Target, a thiamine-binding protein from Nesterenkonia (possibly one domain of it): MLVAFSVAPATADTPEGSVSAAVAEAVRIVRASGLPHETTSMFTTLEGEWDEVFEVIRRATDAVTAVSSRVSLVIKADIRPGFTHQLTEKVTRLEQQLNRE

Starting antibody Fv: VH: QVQLVQSGAEVKKPGASVKVSCKASGYSFTTFPISWVRQAPGQGLEWMGWIDPYYSKTSYNQKLQGRVTMTTDTSTSTAYMELRSLRSDDTAVYYCARHKGIFQYPFAYWGQGTLVTVSS VL: DIVMTQSPDSLAVSLGERATINCKSSQSLFDSYKQKNLLTWYQQKPGQPPKLLIYWASTRASGVPDRFSGSGSGTDFTLTISSLQAEDVAVYYCQSSDKDSSTFGQGTKLEIK

In silico complex, binder last:
Amino acid sequence: MLVAFSVAPATADTPEGSVSAAVAEAVRIVRASGLPHETTSMFTTLEGEWDEVFEVIRRATDAVTAVSSRVSLVIKADIRPGFTHQLTEKVTRLEQQLNRE
Amino acid sequence: QVQLVQSGAEVKKPGASVKVSCKASGYSFTTFPISWVRQAPGQGLEWMGWIDPYYSKTSYNQKLQGRVTMTTDTSTSTAYMELRSLRSDDTAVYYCARHKGIFQYPFAYWGQGTLVTVSS
Amino acid sequence: DIVMTQSPDSLAVSLGERATINCKSSQSLFDSYKQKNLLTWYQQKPGQPPKLLIYWASTRASGVPDRFSGSGSGTDFTLTISSLQAEDVAVYYCQSSDKDSSTFGQGTKLEIK
């Protein structure tokens, strides 16, 4: 499955240094997972089996709950049974479309 | 720097148990699983099992027939491997090794090894 | 259960010559989500723990000299040392692993001829 997620503190009074540290820890967890991934300014995309992807998301979320009493978690999943390697294929298909005359 | 430091050599009699410790430093202990691997004198490597400290979840080599228990103490960043009902063919060097990633299974860092001798 | 078979069991190679070690698995090691062959090579020198050498069949671990290379896919894999050095005397192990288990090959002893 292919999943994009974003996790952030949802409290007004969380210290800025604590937010930056929690986000860095969440990024370290994604990198420690060994799953295919891509991080943009707004979202992290993961590819893996259901239990693998959601375990990474849970641990990344835990890093933020360590510094915030309320957390905003947004998840978008693209679940296509029998399809794999979609992170690279979606980018490749888009580039092919953009390069057509 | 990641380090895994194991407890010292042990001599045991058949039927006894042994518990080997593996103290981790230089990383967040609960992030990465730890495997245990043994090597009998002059023999190859045999995987014994792994533990994920995040949940205390384990997977064991079936060939050990339920004689192995792996545990962790997160307050001391220490993993433990206990082997029960020891036999002479359990004489080996026992290694702990940290996995490269949560879902990445190569063993990136190894302890120095612990010699366990089982003699009648 | 995956069976890992290395060949040869032992090998003697002259300094500066090429050494080749083969590993065969009883089933494919290709992981479609990671797009990698989950095959690992370790080097174990006498009296030392094993050291990670190659992972994902062909990726060198940090600090591993470029004379070491891995190749192959599916069930057939090769470790190559392009120009043997004296410090390369060791036993080499291949490994397959998944979420539940791990299996080592029997090892290949490499010596200077």

The site consists of two helical stretches of the target, around Ala32–Ser33 and Glu52–Asp62, and nearby loops bearing Gly34, Leu35, Glu49, Thr84 and His85. Binder residues carry the prefix HC (heavy chain) or LC (light chain) and are numbered sequentially along each chain; unprefixed residues belong to the target. All structures and binding effects here are computed predictions, and none has been measured. Each mutant is compared with the parent, the best design up to that point.

The interface after HC p.Ile102Glu is predicted to be far less stable. In the parent, this CDR-H3 isoleucine forms a main-chain hydrogen bond with Ala32 and packs against Ala32, Ser33 and Arg59. The mutant cannot be placed reliably on the target, which suggests that the spot needs nonpolar bulk despite the nearby arginine.

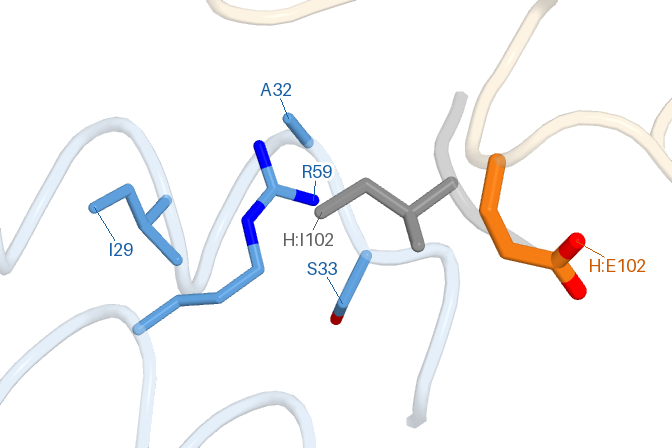
HC p.Ile102Glu, with the old side chain in gray, the new one in orange and target Ile29, Ala32, Ser33 and Arg59 in blue. These views use one predicted model apiece and draw its polar contacts as dashes; the description keeps to bonds found in a majority of the models.

With HC p.His99Tyr + LC p.Ser32Glu, the modelled interaction is essentially unaffected. Neither residue at HC 99 makes a steady contact, and LC Glu32 only grazes Thr84, where the serine packed. Elsewhere, HC Tyr55 loses Arg58, HC Phe103 loses Val56, and LC Asp31 nears the like-charged Glu49, all at little apparent cost. The parent is retained.

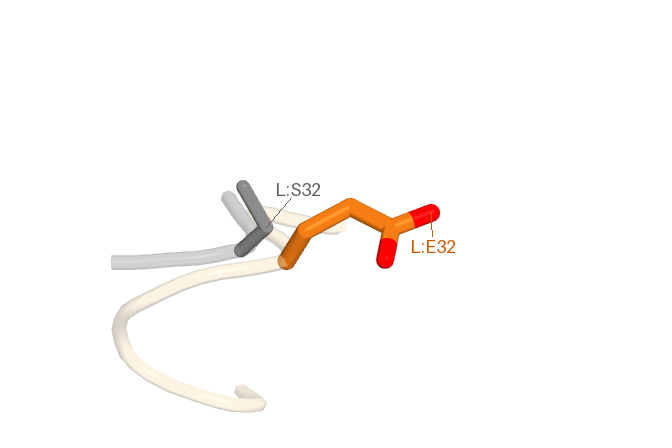
LC p.Ser32Glu, with the old binder laid onto the new pose and no target residue close enough to be drawn.

The HC p.Ile102Thr + p.Gln104Tyr mutant is expected to lose much of its affinity. No dependable pose emerges to replace the isoleucine's contacts or the packing of HC Gln104 on Gly34. Threonine is smaller and more polar than isoleucine, and tyrosine is bulkier than glutamine, so either change could be responsible.

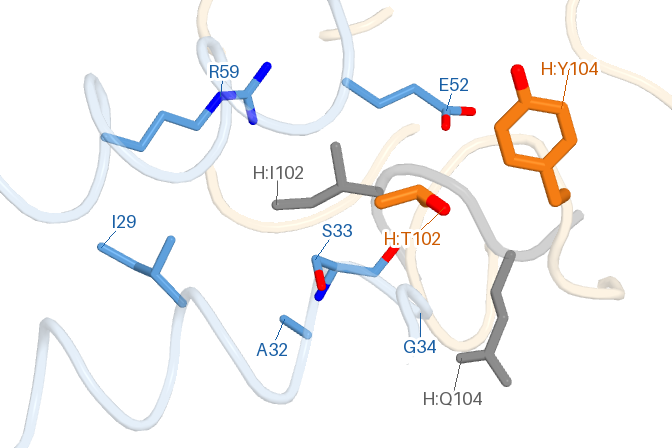
HC p.Ile102Thr + p.Gln104Tyr, laid onto the parent's pose, near target Ala32, Ser33, Gly34 and Arg59.

After HC p.Gly101Asp, the computed interface is about as stable as before. The aspartate packs against Ser33 and Gly34, whereas glycine only brushed Ala32 and Ser33. However, HC Phe103 loses its main-chain hydrogen bond to Ser33 and HC Gln104 leaves Gly34. Gains and losses may cancel, and the change is not kept.

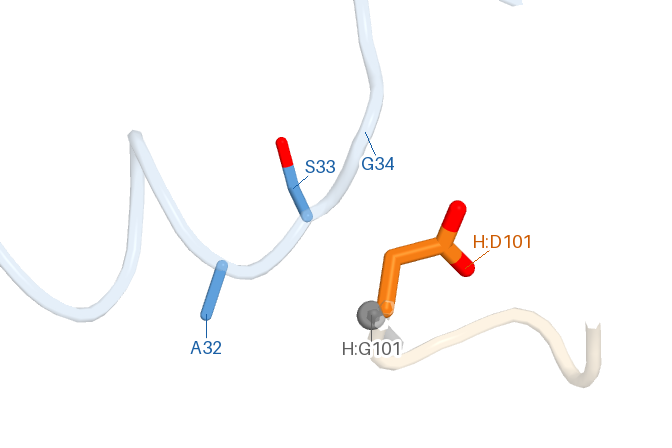
HC p.Gly101Asp beside target Ala32, Ser33 and Gly34.

The predicted interaction benefits from HC p.Tyr55Trp. The CDR-H2 tyrosine packed against and hydrogen-bonded to both Glu55 and Arg58. Tryptophan keeps all of this except the bond to Arg58. Its broader ring probably covers the two long side chains better, outweighing the missing bond. This mutant becomes the parent.

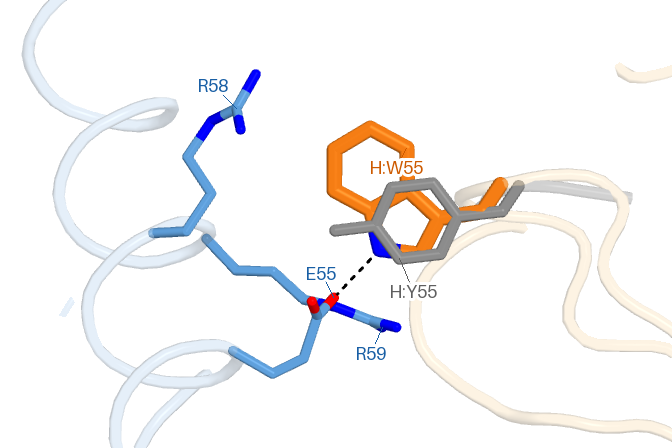
HC p.Tyr55Trp beside target Glu55, Arg58 and Arg59.

The HC p.Tyr54Phe mutant is predicted to lose affinity. Phenylalanine packs against Arg59 and Asp62 but lacks the hydroxyl that bonded to Asp62. HC Thr31 also loses a backbone hydrogen bond to Arg59, although HC Trp55 gains packing there. The hydroxyl thus appears to supply something that the ring alone cannot.

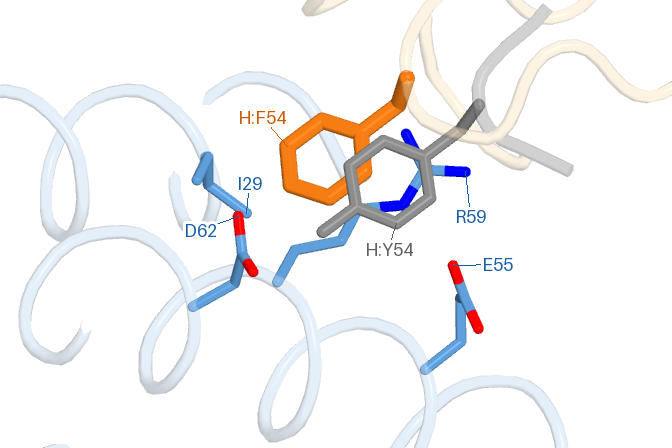
HC p.Tyr54Phe with target Ile29, Glu55, Arg59 and Asp62.

The interface after HC p.Trp55Tyr + p.Gln104Asn is modelled as far less stable. The restored tyrosine regains its bond to Arg58, but the shorter asparagine no longer reaches Gly34, and HC Phe103 loses its main-chain bond to Ser33. New packing by LC Ser32 on Thr84 and LC Tyr33 on Glu47 does not compensate. The drop exceeds the earlier gain from tryptophan, so the asparagine probably contributes.

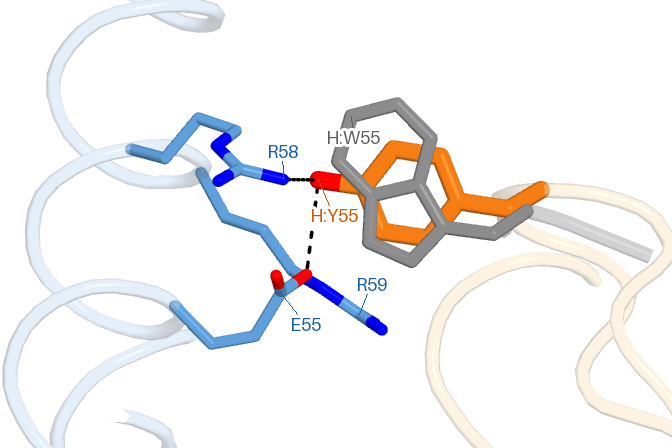
HC p.Trp55Tyr with target Glu55, Arg58 and Arg59.

With HC p.Tyr54Gln + p.Phe103Tyr, the computed interaction suffers badly. HC Gln54 still lies against Arg59 but offers neither a ring nor the bond to Asp62. HC Tyr103 keeps the main-chain bond to Ser33 and the packing on Leu35, Glu52 and Glu55, and adds Val56. Light-chain gains include a salt bridge from LC Lys99 to Asp51. The contacts point to HC 54, though this pair alone cannot establish that.

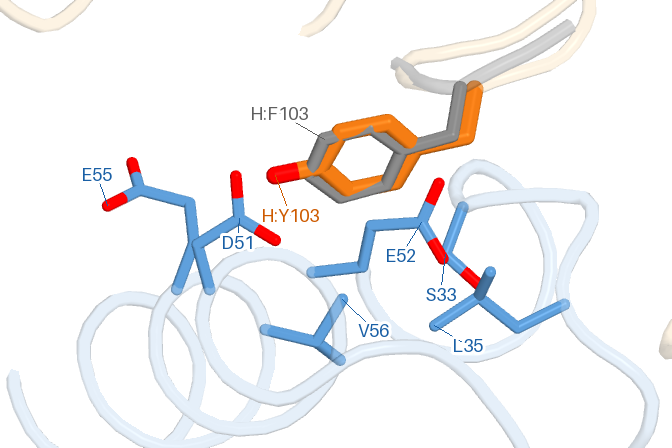
HC p.Phe103Tyr among target Ser33, Leu35, Glu52, Glu55 and Val56.

The HC p.Tyr54Asp mutant is expected to lose affinity. Aspartate forms salt bridges with Arg58 and Arg59, but it also sits near Glu55 and Asp62, trading a hydrogen bond for likely repulsion. HC Trp55 loses its hold on Glu55, and HC Thr31 its bond to Arg59. On a helix face of mixed charge, an added charge apparently meets opponents as readily as partners.

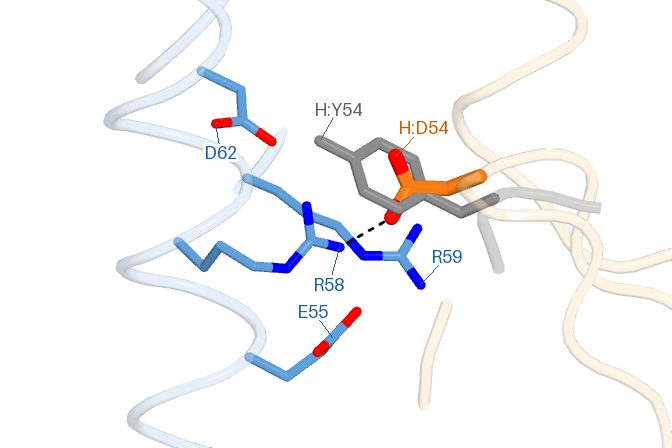
HC p.Tyr54Asp among target Glu55, Arg58, Arg59 and Asp62.

After HC p.Phe103Ile + LC p.Ser32Glu, the interface is predicted to be less stable. Isoleucine keeps the Ser33 bond and the packing on Leu35 and Glu52 but no longer covers Glu55, while LC Lys99 gains a salt bridge to Asp51. LC 32 hardly meets Thr84 before or after, and glutamate there was tolerated in an earlier pair, so the missing ring is the likelier cause.

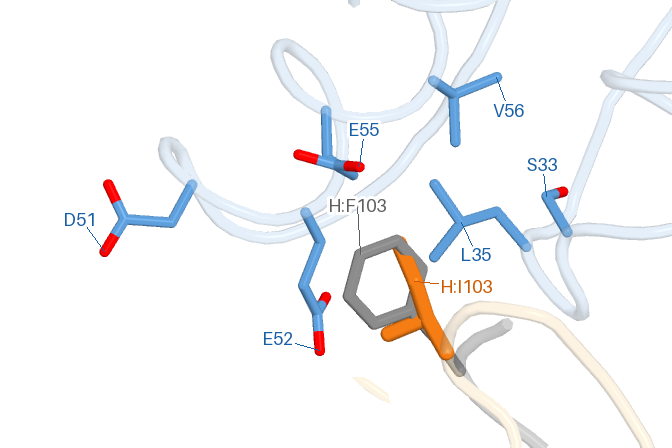
HC p.Phe103Ile among target Ser33, Leu35, Glu52, Glu55 and Val56.

The modelled interaction is largely unaffected by LC p.Ser32Tyr + p.Tyr33Ile. In CDR-L1, the new tyrosine skims Thr84 just as the serine did. LC Ile33 packs against Gly48 and Glu49 in place of Glu49 and Thr84. This edge of the site seems to accept varied shapes, and the parent stays.

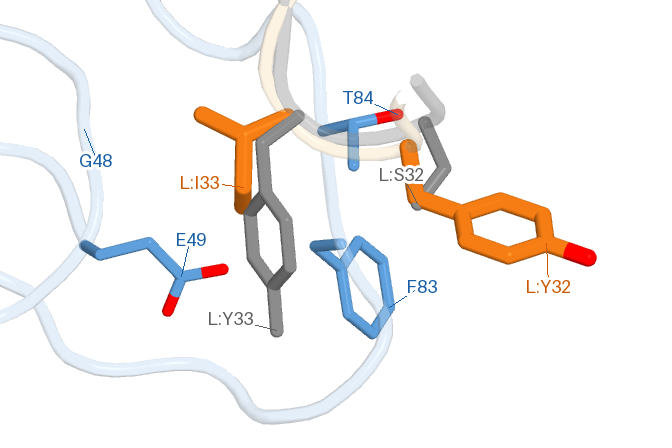
LC p.Ser32Tyr + p.Tyr33Ile near target Gly48, Glu49, Phe83 and Thr84.

The HC p.Ser28Ile + LC p.Tyr33Thr mutant gains predicted affinity. In CDR-H1, isoleucine packs against Arg28 where serine had no steady contact, and HC Thr31 now packs on and hydrogen-bonds to the same arginine. LC Thr33 gives up Thr84 but adds a hydrogen bond to Glu49, which suits its hydroxyl. Either change could account for the gain, and both are carried forward.

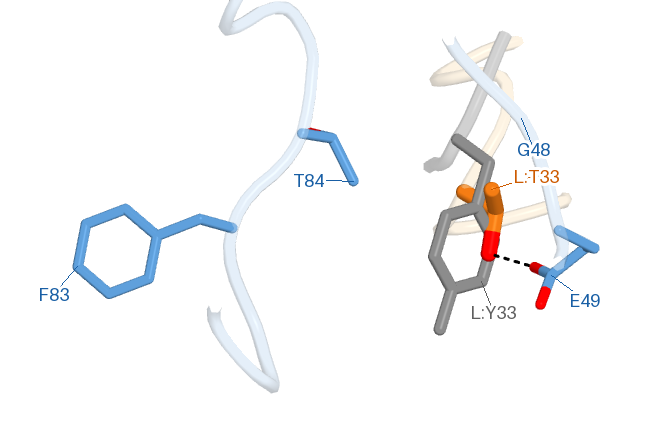
LC p.Tyr33Thr near target Gly48, Glu49, Phe83 and Thr84.

The interface after HC p.Phe103Val is computed to be far less stable. The phenylalanine spanned Leu35, Glu52 and Glu55 while its backbone bonded to Ser33; with valine, no reliable pose is found. A short branched side chain probably leaves too much of this space empty, consistent with the milder loss in the isoleucine-containing mutant.

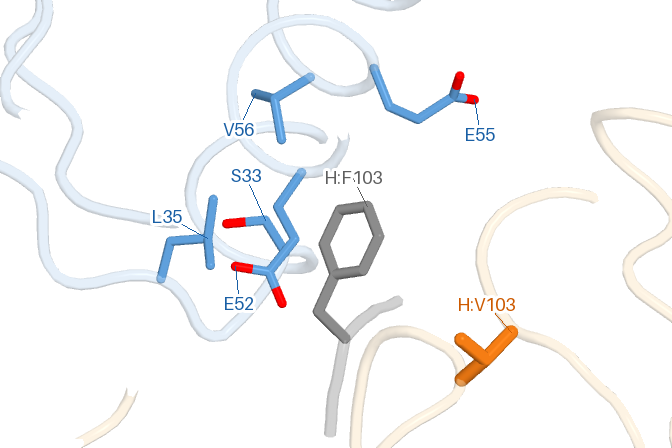
HC p.Phe103Val, laid onto the parent's pose, among target Ser33, Leu35, Glu52, Glu55 and Val56.

With HC p.Phe103Tyr alone, the predicted interaction is about the same, and the parent is kept. Tyrosine preserves the phenylalanine's contacts and adds Val56, while HC Thr31 loses its bond to Arg59. Either ring appears to fill the space, which further implicates HC Gln54 in the earlier double mutant.

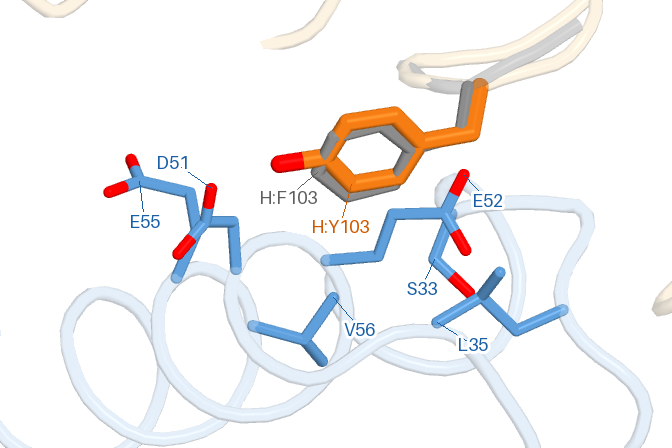
HC p.Phe103Tyr with target Ser33, Leu35, Glu52, Glu55 and Val56.

The HC p.Ile28Val + p.Ile102Val mutant is expected to lose much of its affinity. HC Val28 still packs against Arg28. HC Val102 keeps the main-chain bond to Ala32 but stops packing on it, and HC Thr31 loses its bond to Arg59. A close fit at HC 102 would agree with the earlier mutants there, but the changes are not separated, and the contacts only partly explain so large a drop.

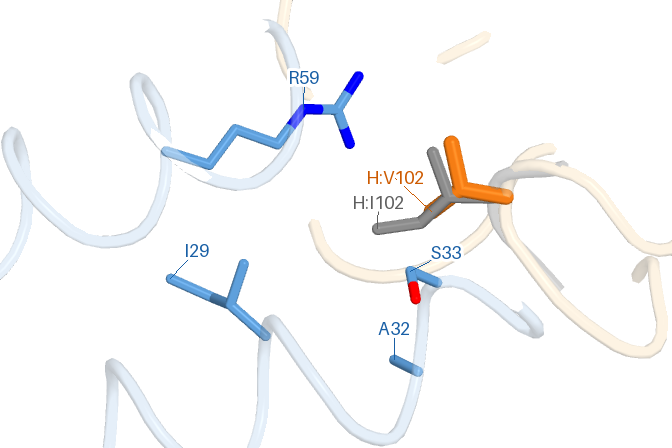
HC p.Ile102Val with target Ile29, Ala32, Ser33 and Arg59.

After HC p.Gly101Ala + LC p.Asp98Asn, the modelled interface is more stable. Alanine only lightly touches Ala32, Ser33 and Gly34, and LC 98 in CDR-L3 has no steady contact in either form. HC Gln104 gains a hydrogen bond to the Gly34 backbone, although HC Asp52 moves near the like-charged Glu55. Alanine may stiffen CDR-H3, and asparagine removes a negative charge from the binder, but neither effect is isolated. Both changes enter the parent.

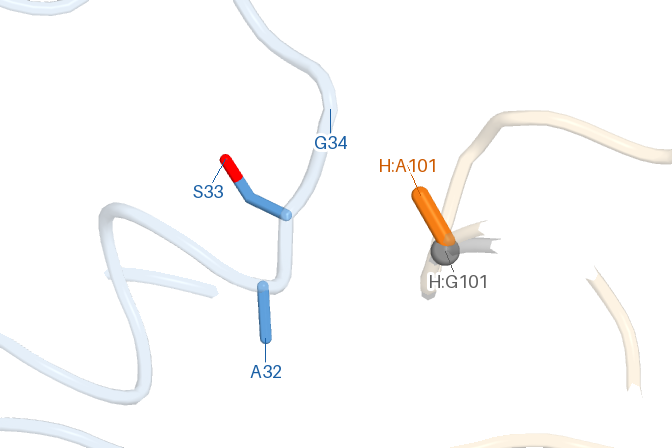
HC p.Gly101Ala beside target Ala32, Ser33 and Gly34.

The computed interaction suffers with HC p.Trp55Lys + p.Gln104His. Lysine loses the tryptophan's packing and hydrogen bond with Glu55 and brings a positive charge against Arg58. Histidine gives up both contacts with Gly34 and only grazes Ser33, and HC Thr31 loses its bond to Arg59. Both changes plausibly contribute.

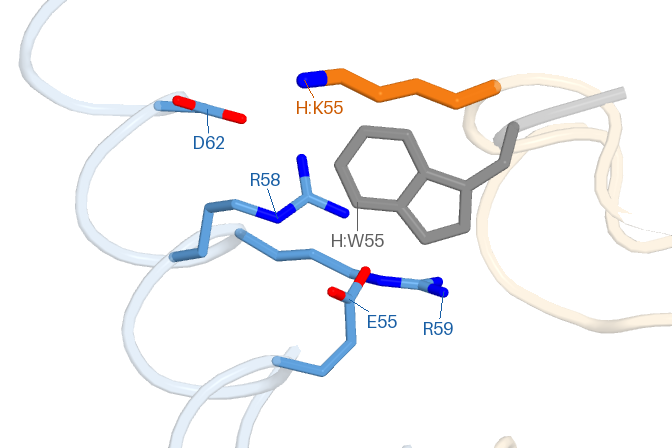
HC p.Trp55Lys with target Glu55, Arg58, Arg59 and Asp62.

The HC p.Tyr54Arg + p.Tyr105Leu mutant is predicted to lose a large share of its affinity. Arginine stays against Arg59 and replaces the hydrogen bond to Asp62 with a salt bridge. Leucine loses the faint contact that HC Tyr105 made with Glu52. These contacts do not explain the size of the loss; removal of either aromatic ring may matter.

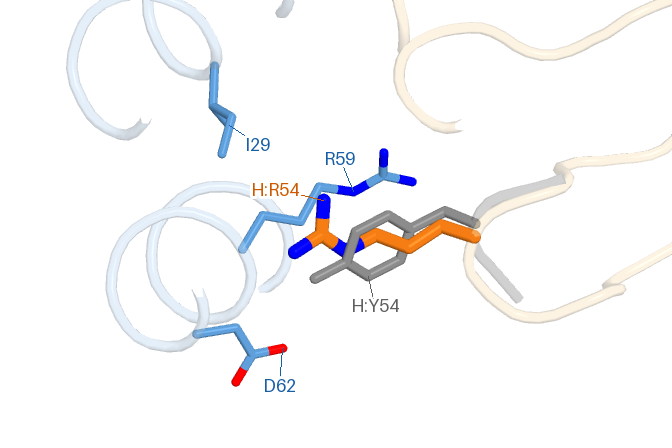
HC p.Tyr54Arg with target Ile29, Arg59 and Asp62.

The best design overall carries HC p.Ser28Ile + p.Tyr55Trp + p.Gly101Ala and LC p.Tyr33Thr + p.Asp98Asn. It is predicted to bind far better than the starting Fv, with a confidently modelled interface.

Final sequence: VH: QVQLVQSGAEVKKPGASVKVSCKASGYIFTTFPISWVRQAPGQGLEWMGWIDPYWSKTSYNQKLQGRVTMTTDTSTSTAYMELRSLRSDDTAVYYCARHKAIFQYPFAYWGQGTLVTVSS VL: DIVMTQSPDSLAVSLGERATINCKSSQSLFDSTKQKNLLTWYQQKPGQPPKLLIYWASTRASGVPDRFSGSGSGTDFTLTISSLQAEDVAVYYCQSSNKDSSTFGQGTKLEIK

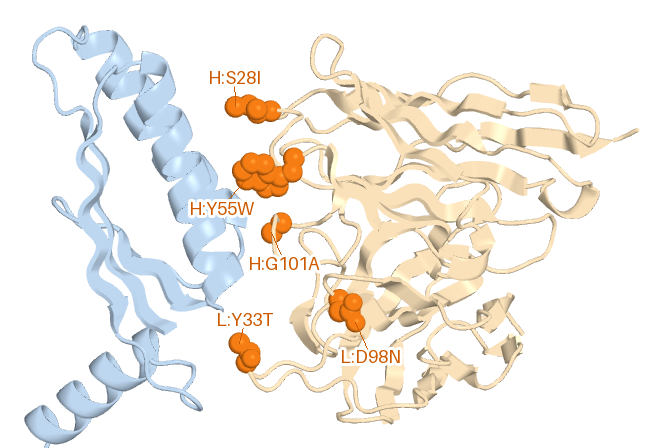
The final complex, with the target in pale blue, the binder in pale orange and side chains that differ from the start as orange spheres.

The predictions favor a binder whose CDR-H3 pairs its backbone with Ala32 and Ser33. That loop does best with isoleucine at HC 102, a phenylalanine or tyrosine ring at HC 103 against Leu35, Glu52, Glu55 and Val56, and glutamine at HC 104 reaching Gly34. On the charged helix, they favor aromatic residues that also form hydrogen bonds: HC Tyr54 for Arg59 and Asp62, and HC Trp55 for Glu55 and Arg58. Salt bridges from HC Asp52 to Arg59 and LC Lys34 to Glu52 are present in both the starting and final designs, though neither is tested directly.

At the edges, the models favor HC Ile28 against Arg28 together with LC Thr33 at Glu49, and HC Ala101 together with LC Asn98, each supported only as a pair; LC 32 appears permissive. They argue against smaller or polar residues at HC 102, aliphatic residues at HC 103, replacing HC Gln104, removing the HC Tyr54 hydroxyl, and exchanging the CDR-H2 rings for charged side chains, even where a salt bridge forms.